# A nanobody at the helical face of VapC

The starting design is a nanobody set against the ribonuclease VapC from Brevundimonas.

Target: MKWLLDTNAFSEPGRARPDAGFADWFERTDEADMVLSVVTIGEMDRGLALMAEGARKIRLEAINRGALQAFDGHILPIDLRTARLWGDLSARLKADGLNFGVPDEMIAATALQHGLTVVSRDRRPFDASGCRVLSPWSE

Starting design: QVQLQESGGGLVQAGGSLRLSCAASGSISRFAARGWYRQAPGKQREFVAISAGGYEKYAGSVKGRFTISRDNAKNTVYLQMNSLEPEDTAVYYCNVMSLIYEYWGQGTQVTVSA

Structure prediction before any mutation:
């Protein structure tokens, strides 16, 4: 397990032209090394719940449900250790005048807990949190 | 890099059955969703069925009559269509949607005569 994918990776489906950098990275990277946070699952479910009914929602719901099953054993929980790491991280960010919100900070804490590299289009919350970050998006 | 080929369409009388197949050339991510859509003349393309992992969903108009399934060894998704009605007449399209691409087949004609 090497790569903690942020929720932004799941914004690519259904795009007319997916980002070439992300697509290249995704195709050359072993899917067995990819993991998700339970926070990402919750954000995806929230996004779907807010969408209007229609063909796009049906396809994205299927992608999200398929990801849940394909990532079986690769979805990391928020446990007591994660929560303690987040507490320290949140305080350090606040001392620096930063606040990225609980979802991004919990994903950062998960990456720190497990020694993972965060794959994200928006690297700023994760760089500030002291994570290793890969941002393969070209634009 | 993935191409989709539908087959199994044709002419059938009302009440009959057909099984559509969609074979994929090339590797499909385990995260991908596979589905069937249809378009009748003068209408917009509409959702029929979709599968991802063990998840399945059907349009209300086909629920209980159509079944989506797949054979991973053959890289093929199927649509079993039972109790066909003239309103099911359409070009049926296979769709694969991955995290990075969406692929469509060329379509196969299904015609249900009264």
């Amino acid at each position: 397990m090497k790569w903690l994918l942020d929720t932004n990776a799941f914004s690519e489906p259904g795009r007319a032209r997916p980002d070439a950098g992300f697509a290249d990275w995704f195709e050359r990277t072993d899917e067995a090394d990819m993991v998700l946070s339970v926070v990402t699952i919750g954000e995806m479910d929230r996004g779907l719940a807010l969408m209007a009914e229609g063909a796009r929602k049906i396809r994205l719901e299927a992608i999200n449900r398929g990801a849940l099953q394909a990532f079986d054993g690769h979805i990391l929980p928020i446990d007591l250790r994660t929560a303690r790491l987040w507490g320290d991280l949140s305080a350090r960010l606040k001392a620096d005048g930063l606040n990225f919100g609980v979802p991004d900070e919990m994903i950062a804490a998960t990456a720190l807990q497990h020694g993972l590299t965060v794959v994200s289009r928006d690297r700023r919350p994760f760089d500030a949190s002291g994570c290793r970050v890969l941002s393969p998006w070209s634009e | 890099q993935v191409q989709l080929q539908e087959s199994g369409g044709g002419l059938v009388q009302a009440g009959g059955s057909l099984r559509l197949s969609c074979a994929a050339s090339g590797s499909i991510s385990r995260f991908a969703a596979r589905g069937w859509y249809r378009q009748a003349p003068g209408k917009q393309r509409e959702f029929v069925a979709i599968s991802a992992g063990g998840y399945e969903k059907y349009a209300g108009s086909v629920k209980g009559r159509f079944t989506i399934s797949r054979d991973n060894a053959k890289n093929t998704v199927y649509l079993q269509m039972n109790s066909l009605e003239p309103e099911d007449t359409a070009v049926y399209y296979c769709n694969v949607m991955s995290l990075i691409y969406e692929y469509w087949g060329q379509g196969t004609q299904v015609t249900v005569s009264a």

Numbering is sequential along each chain, with no antibody scheme. The binder's CDR1 sits near target E31 and F71, and its CDR2 follows the target helix running from I58 to F71. CDR3 reaches a nonpolar patch around target F10, P13 and F26, and also meets target R59.

All structures and outcomes here are computed, not measured. Each variant is compared with the baseline, the best design so far, and every replacement is in the binder.

## CDR3 and CDR1 around the aromatic patch

Problem: What's the predicted verdict on L99D with Y101A?

Solution: Strongly unfavourable. In the baseline, L99 rests against target F10, P13 and F26, while Y101 touches target P18 and hydrogen-bonds to E27. The variant cannot be placed reliably. Burying aspartate among nonpolar groups is probably costly, though losing the tyrosine may also matter.

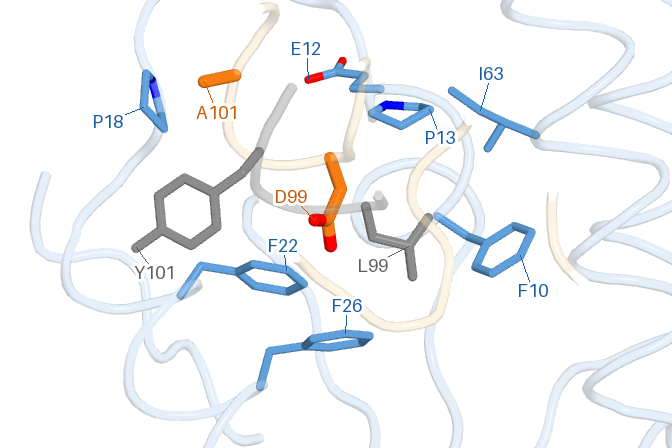
L99D and Y101A near target F10, P13, P18 and F26, with old side chains gray, new ones orange and target residues blue. These views use one predicted model apiece and draw its polar contacts as dashes; the text counts only contacts that most of the models share.

Problem: Do R30E and K57R weaken predicted binding?

Solution: No, it stays about the same. R30 loses its hydrogen bond to the backbone of target E31, as glutamate finds no lasting partner. Position 57 trades a salt bridge with target E61 for contact with I58. The binder shifts, and new contacts, including F31 against target G66 and Q69, may compensate. The baseline stands.

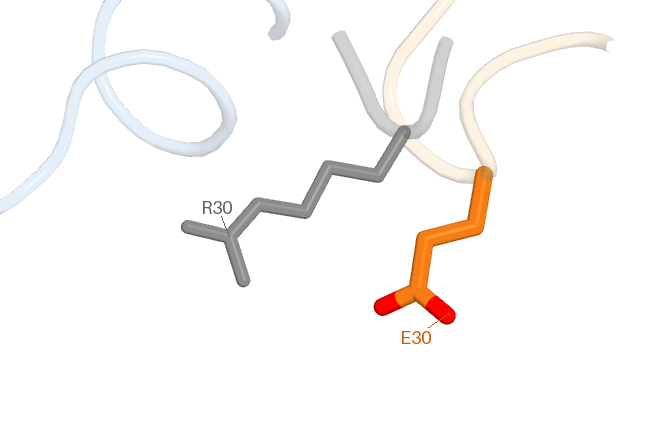
R30E, with the old binder overlaid on the new pose and no target residue near enough to draw.

Problem: State whether R30E with F31W is predicted to be favourable or unfavourable.

Solution: Neither; it looks neutral and is not kept. E30 only grazes target E31 and A70. W31 retains the phenylalanine's contacts with target F26 and F71, and exchanges E31 and A70 for F10 and L36. A larger ring apparently fits, without net gain for the pair.

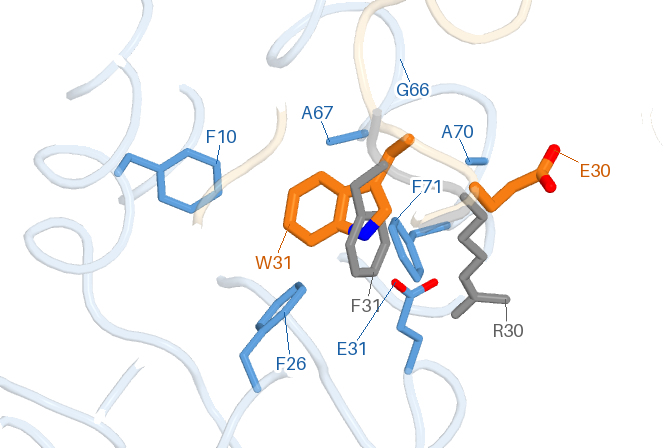
F31W and R30E beside target F10, F26, E31, A70 and F71.

Problem: What's the predicted verdict on S29N with L99D?

Solution: Unfavourable, with much weaker binding expected. S29 normally hydrogen-bonds to target E31, but this variant has no dependable pose. L99D now appears in two such results, suggesting that the nonpolar patch rejects charge, although it has not been tested alone.

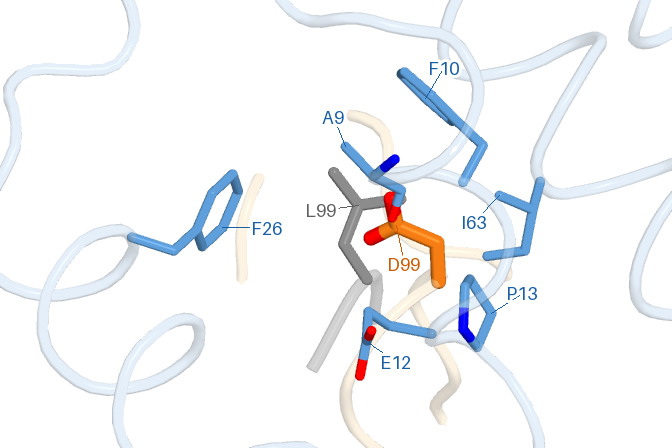
L99D, overlaid on the earlier pose, among target F10, P13, F26 and I63.

## The long helix and its neighbours

Problem: Do A32S and Y55Q make the binder less effective in the prediction?

Solution: Yes, far less, and its placement becomes uncertain. A32 has no stable target contact in the baseline, whereas Y55 lies against target A62 and R65. Glutamine lacks that broad ring, a plausible cause, but serine could also disturb CDR1.

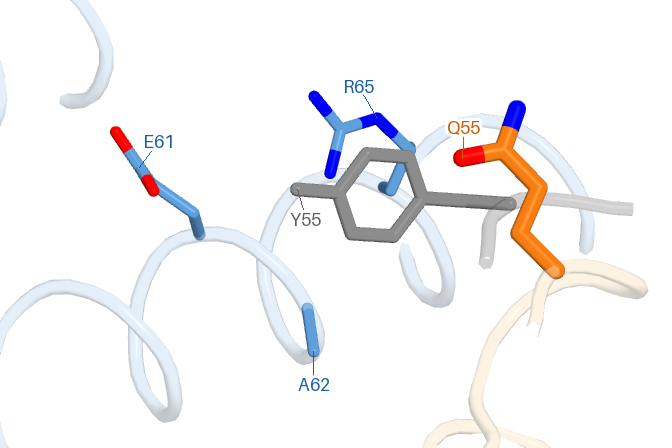
Y55Q beside target E61, A62 and R65.

Problem: State whether G54D with E102D should be favourable or unfavourable.

Solution: Favourable in the prediction, and both enter the baseline. Position 54 keeps its backbone hydrogen bond to target Q69, and the shorter acid at 102 keeps the salt bridge with target R59. These unchanged contacts do not explain the gain.

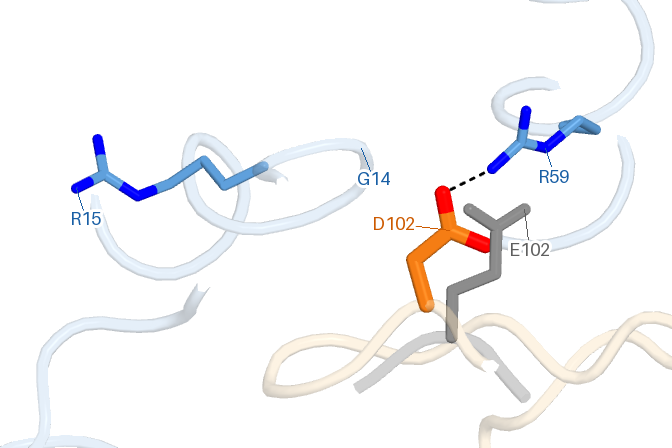
E102D near target G14, R15 and R59.

Problem: What's the verdict on I50L with D54S?

Solution: Unfavourable, with weaker predicted binding. Leucine still meets target I58 and A62 but loses isoleucine's contact with R59. Serine keeps the backbone bond to target Q69 and adds a side-chain one. Isoleucine's shape may suit this helix better, or the aspartate may be missed.

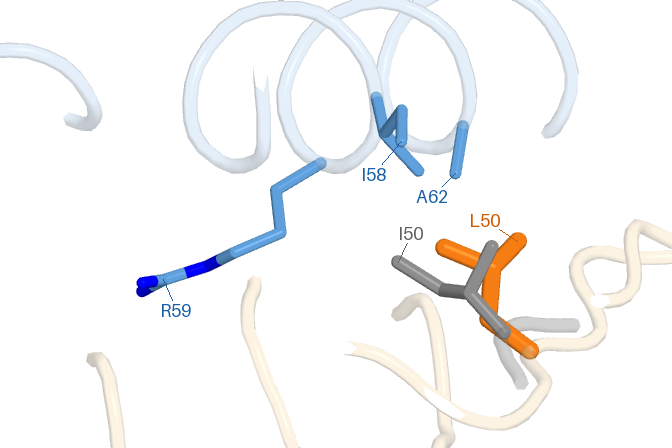
I50L against target I58, R59 and A62.

Problem: Do F31V and I100V reduce predicted binding?

Solution: No, they improve it, and both join the baseline. V31 gives up target F26, E31 and A70, keeps F71 and gains A67. V100 covers the same target residues as isoleucine: F22, A23, F26 and E27. Binder R30 also gains a hydrogen bond from its backbone to target E31. Smaller side chains may let the loops settle closer, though neither earns separate credit.

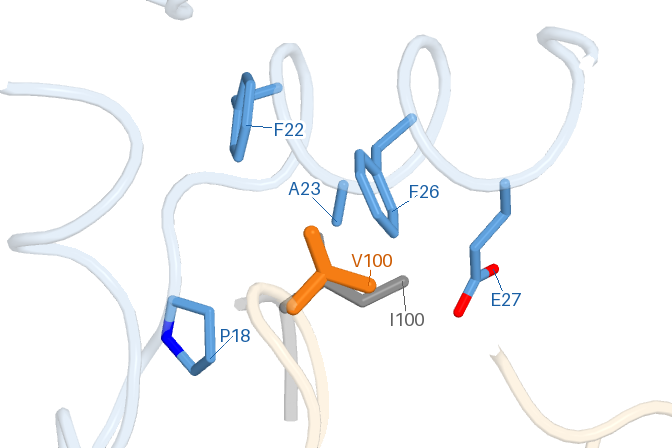
I100V against target F22, A23, F26 and E27.

Problem: State whether G53A with M97L is expected to help or hinder binding.

Solution: Neither; it looks neutral, so the baseline stays. Alanine firms up a faint contact with target Q69, and leucine matches methionine against target P13, R59 and I63. Binder Y37 and N95 gain hydrogen bonds to R59, but D54 loses its backbone bond to Q69. Gains and losses may cancel.

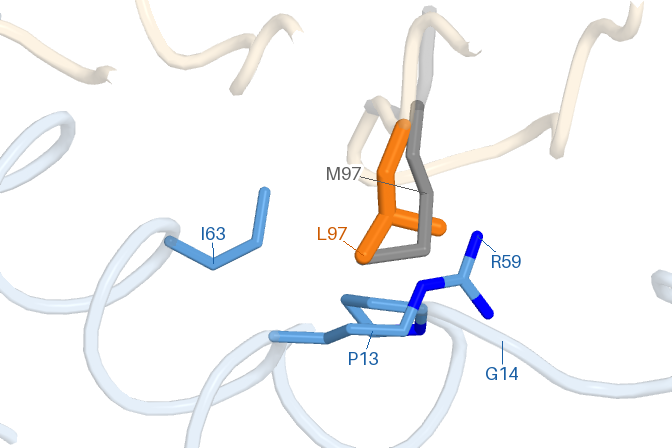
M97L among target P13, G14, R59 and I63.

## Charged residues and loop contacts

Problem: What's the predicted verdict on R30L with I50Y?

Solution: Unfavourable; modelled binding weakens. Leucine touches target F26 and E31 but cannot reproduce R30's salt bridge with E31 or its hydrogen bonds to the target backbone. Y50 hydrogen-bonds to target E61 and leaves R59. Since variants with R30E were neutral on the earlier baseline, losing arginine may not be the whole explanation.

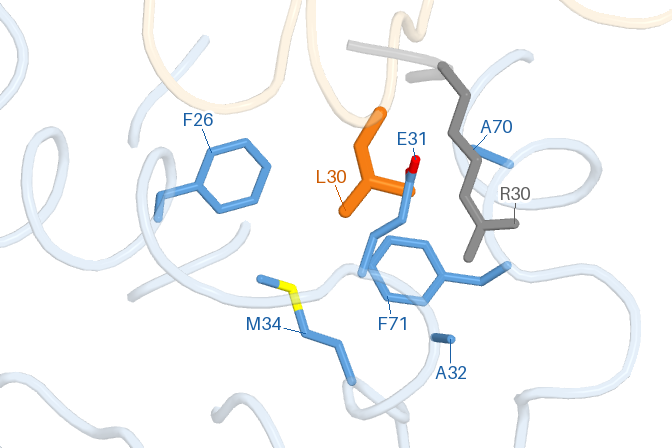
R30L near target F26, E31, A70 and F71.

Problem: Do L99F and D102R render the binder less effective?

Solution: Yes, according to the prediction. F99 keeps leucine's partners and adds target I63. R102 hydrogen-bonds to the backbone of target R15 and A16, but puts positive charge beside R59 where there was a salt bridge. Repulsion is a likely cause, though the larger ring may contribute.

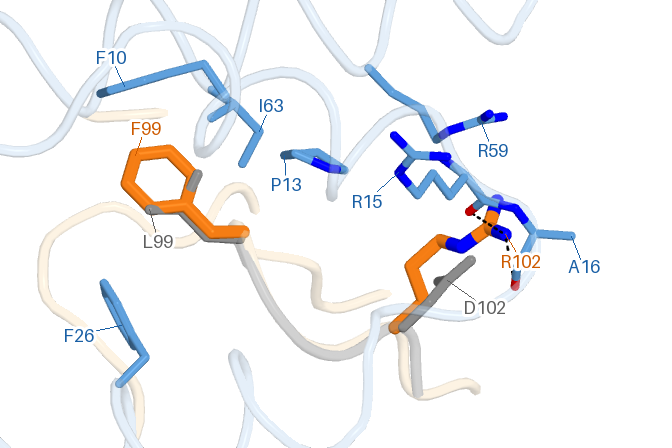
L99F and D102R near target F10, P13, R15, A16, F26 and R59.

Problem: State whether A52P with Y55L is predicted to be favourable or unfavourable.

Solution: Unfavourable. A52 sits against target A62, which proline only brushes. Y55 lies along target E61, A62 and R65 and hydrogen-bonds to E61, while leucine holds none of them. The binder shifts and CDR1 loses hydrogen bonds to target E31, suggesting that CDR2 helps position the whole interface.

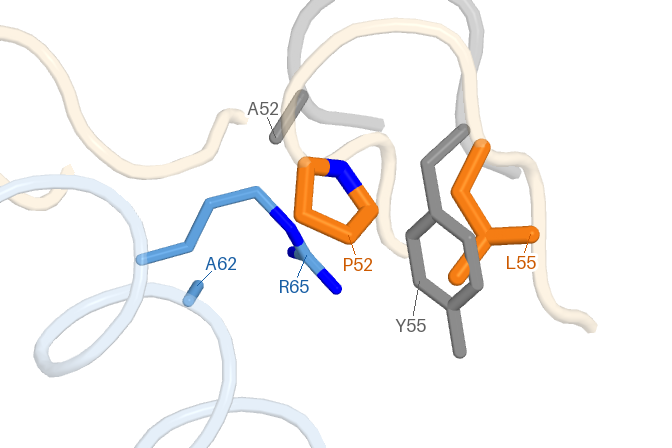
Y55L and A52P near target A62 and R65, with the old binder overlaid on the new pose.

Problem: What's the verdict on A32P with D54G?

Solution: Unfavourable, with much weaker predicted binding. Position 32 loses its faint contact with target I63, and the backbone bond to target Q69 passes from position 54 to G53. Binder V31 leaves target F71, and L99 leaves P13. The starting design accommodates G54, so proline may be distorting CDR1, but the effects are not separated.

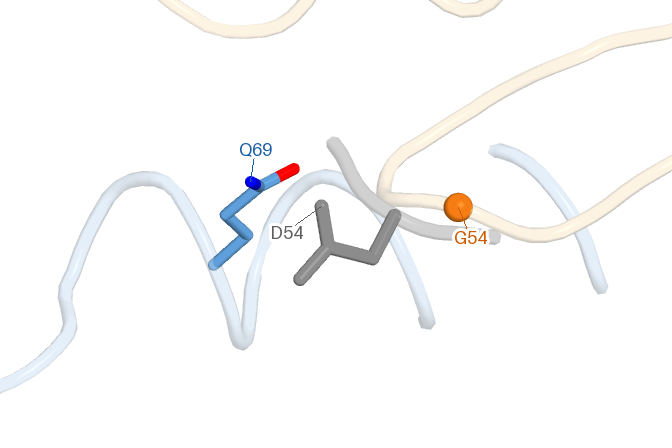
D54G beside target Q69.

Problem: Do S29M and V100F lower predicted binding?

Solution: Yes, greatly. Methionine exchanges serine's hydrogen bond to target E31 for contact with F26 and E27. F100 reaches target A9 and F10 but leaves A23 and E27. The pose moves, and V31 loses target A67 and F71. The added bulk plausibly pushes the loops out of position.

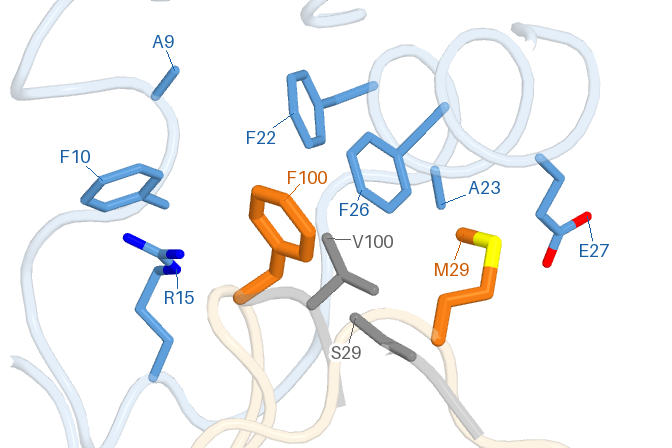
V100F and S29M near target A9, F10, F22, F26 and E27.

Problem: State whether G53Y with Y55K is expected to be favourable or unfavourable.

Solution: Strongly unfavourable, with no trustworthy pose predicted. Tyrosine may crowd the helix where G53 just reaches target Q69. Lysine removes the Y55 ring and could bring positive charge near target R65. Either could be responsible.

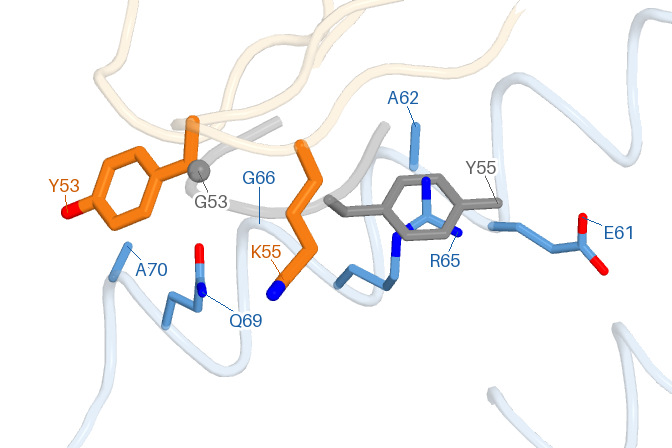
Y55K and G53Y along target E61, A62, R65 and Q69.

## Around target R59 and I63

Problem: What's the verdict on M97L with Y103I?

Solution: Favourable: predicted binding improves, and both enter the baseline. L97 preserves contact with target P13, R59 and I63, and binder Y37 and N95 again gain hydrogen bonds to R59, as they did when M97L accompanied G53A. Neither residue at 103 holds the target. Because the earlier pair was neutral, Y103I may help indirectly, or G53A may have masked a benefit of leucine.

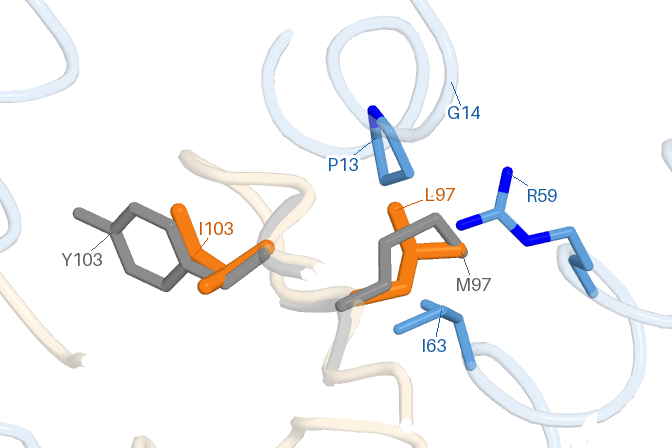
M97L and Y103I, with target P13, G14, R59 and I63.

Problem: Do A33W and L97W make predicted binding less effective?

Solution: Yes, far less, and no reliable complex emerges. In the baseline, A33 fits against target A62 and I63, and L97 also meets I63. Two tryptophans probably overfill this shared space.

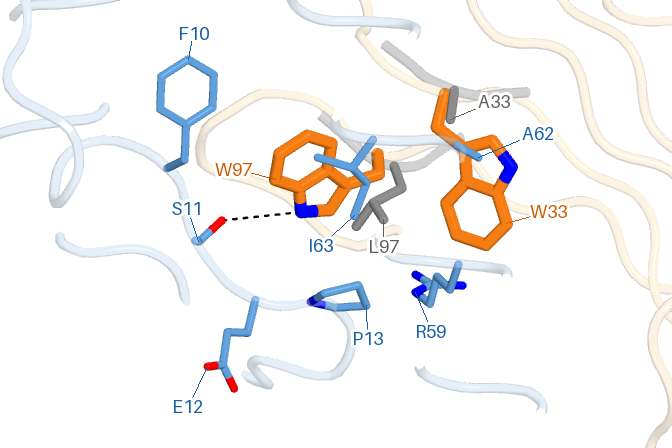
L97W and A33W near target P13, R59, A62 and I63.

## What this target wants

The best design carries F31V, G54D, M97L, I100V, E102D and Y103I. It is predicted to bind far better than the start, with a confidently modelled interface.

Final design: QVQLQESGGGLVQAGGSLRLSCAASGSISRVAARGWYRQAPGKQREFVAISAGDYEKYAGSVKGRFTISRDNAKNTVYLQMNSLEPEDTAVYYCNVLSLVYDIWGQGTQVTVSA

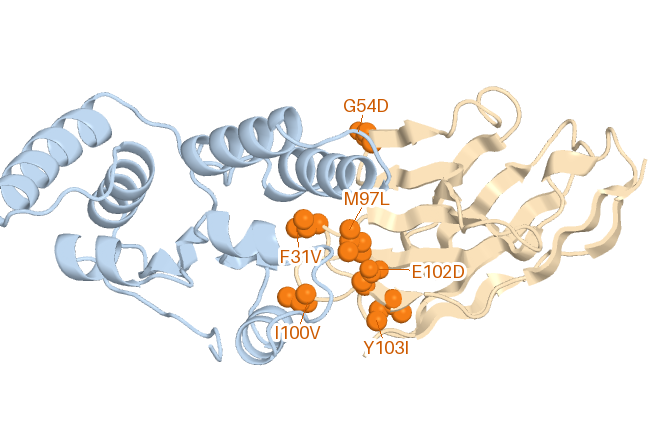
The final complex, with the target pale blue, the binder pale orange and changed side chains as orange spheres.

The predictions favour moderate nonpolar side chains at the centre: binder L99 against target F10, P13 and F26, V100 against F22 and F26, L97 against P13 and I63, and V31 against A67 and F71. Along the long helix, they favour I50, small residues at 33 and 52, and the Y55 ring over target E61, A62 and R65.

Polar partners complete the modelled interface. Binder S29 and R30 meet target E31, and the backbone of D54 meets Q69. Target R59 takes a salt bridge from D102 and hydrogen bonds from Y37 and N95.

The predictions argue against an acid at 99, positive charge at 102, replacing Y55, proline at 32 or 52, and large rings at 33, 53, 97 or 100. Because replacements come in pairs, these cautions are inferences about each position.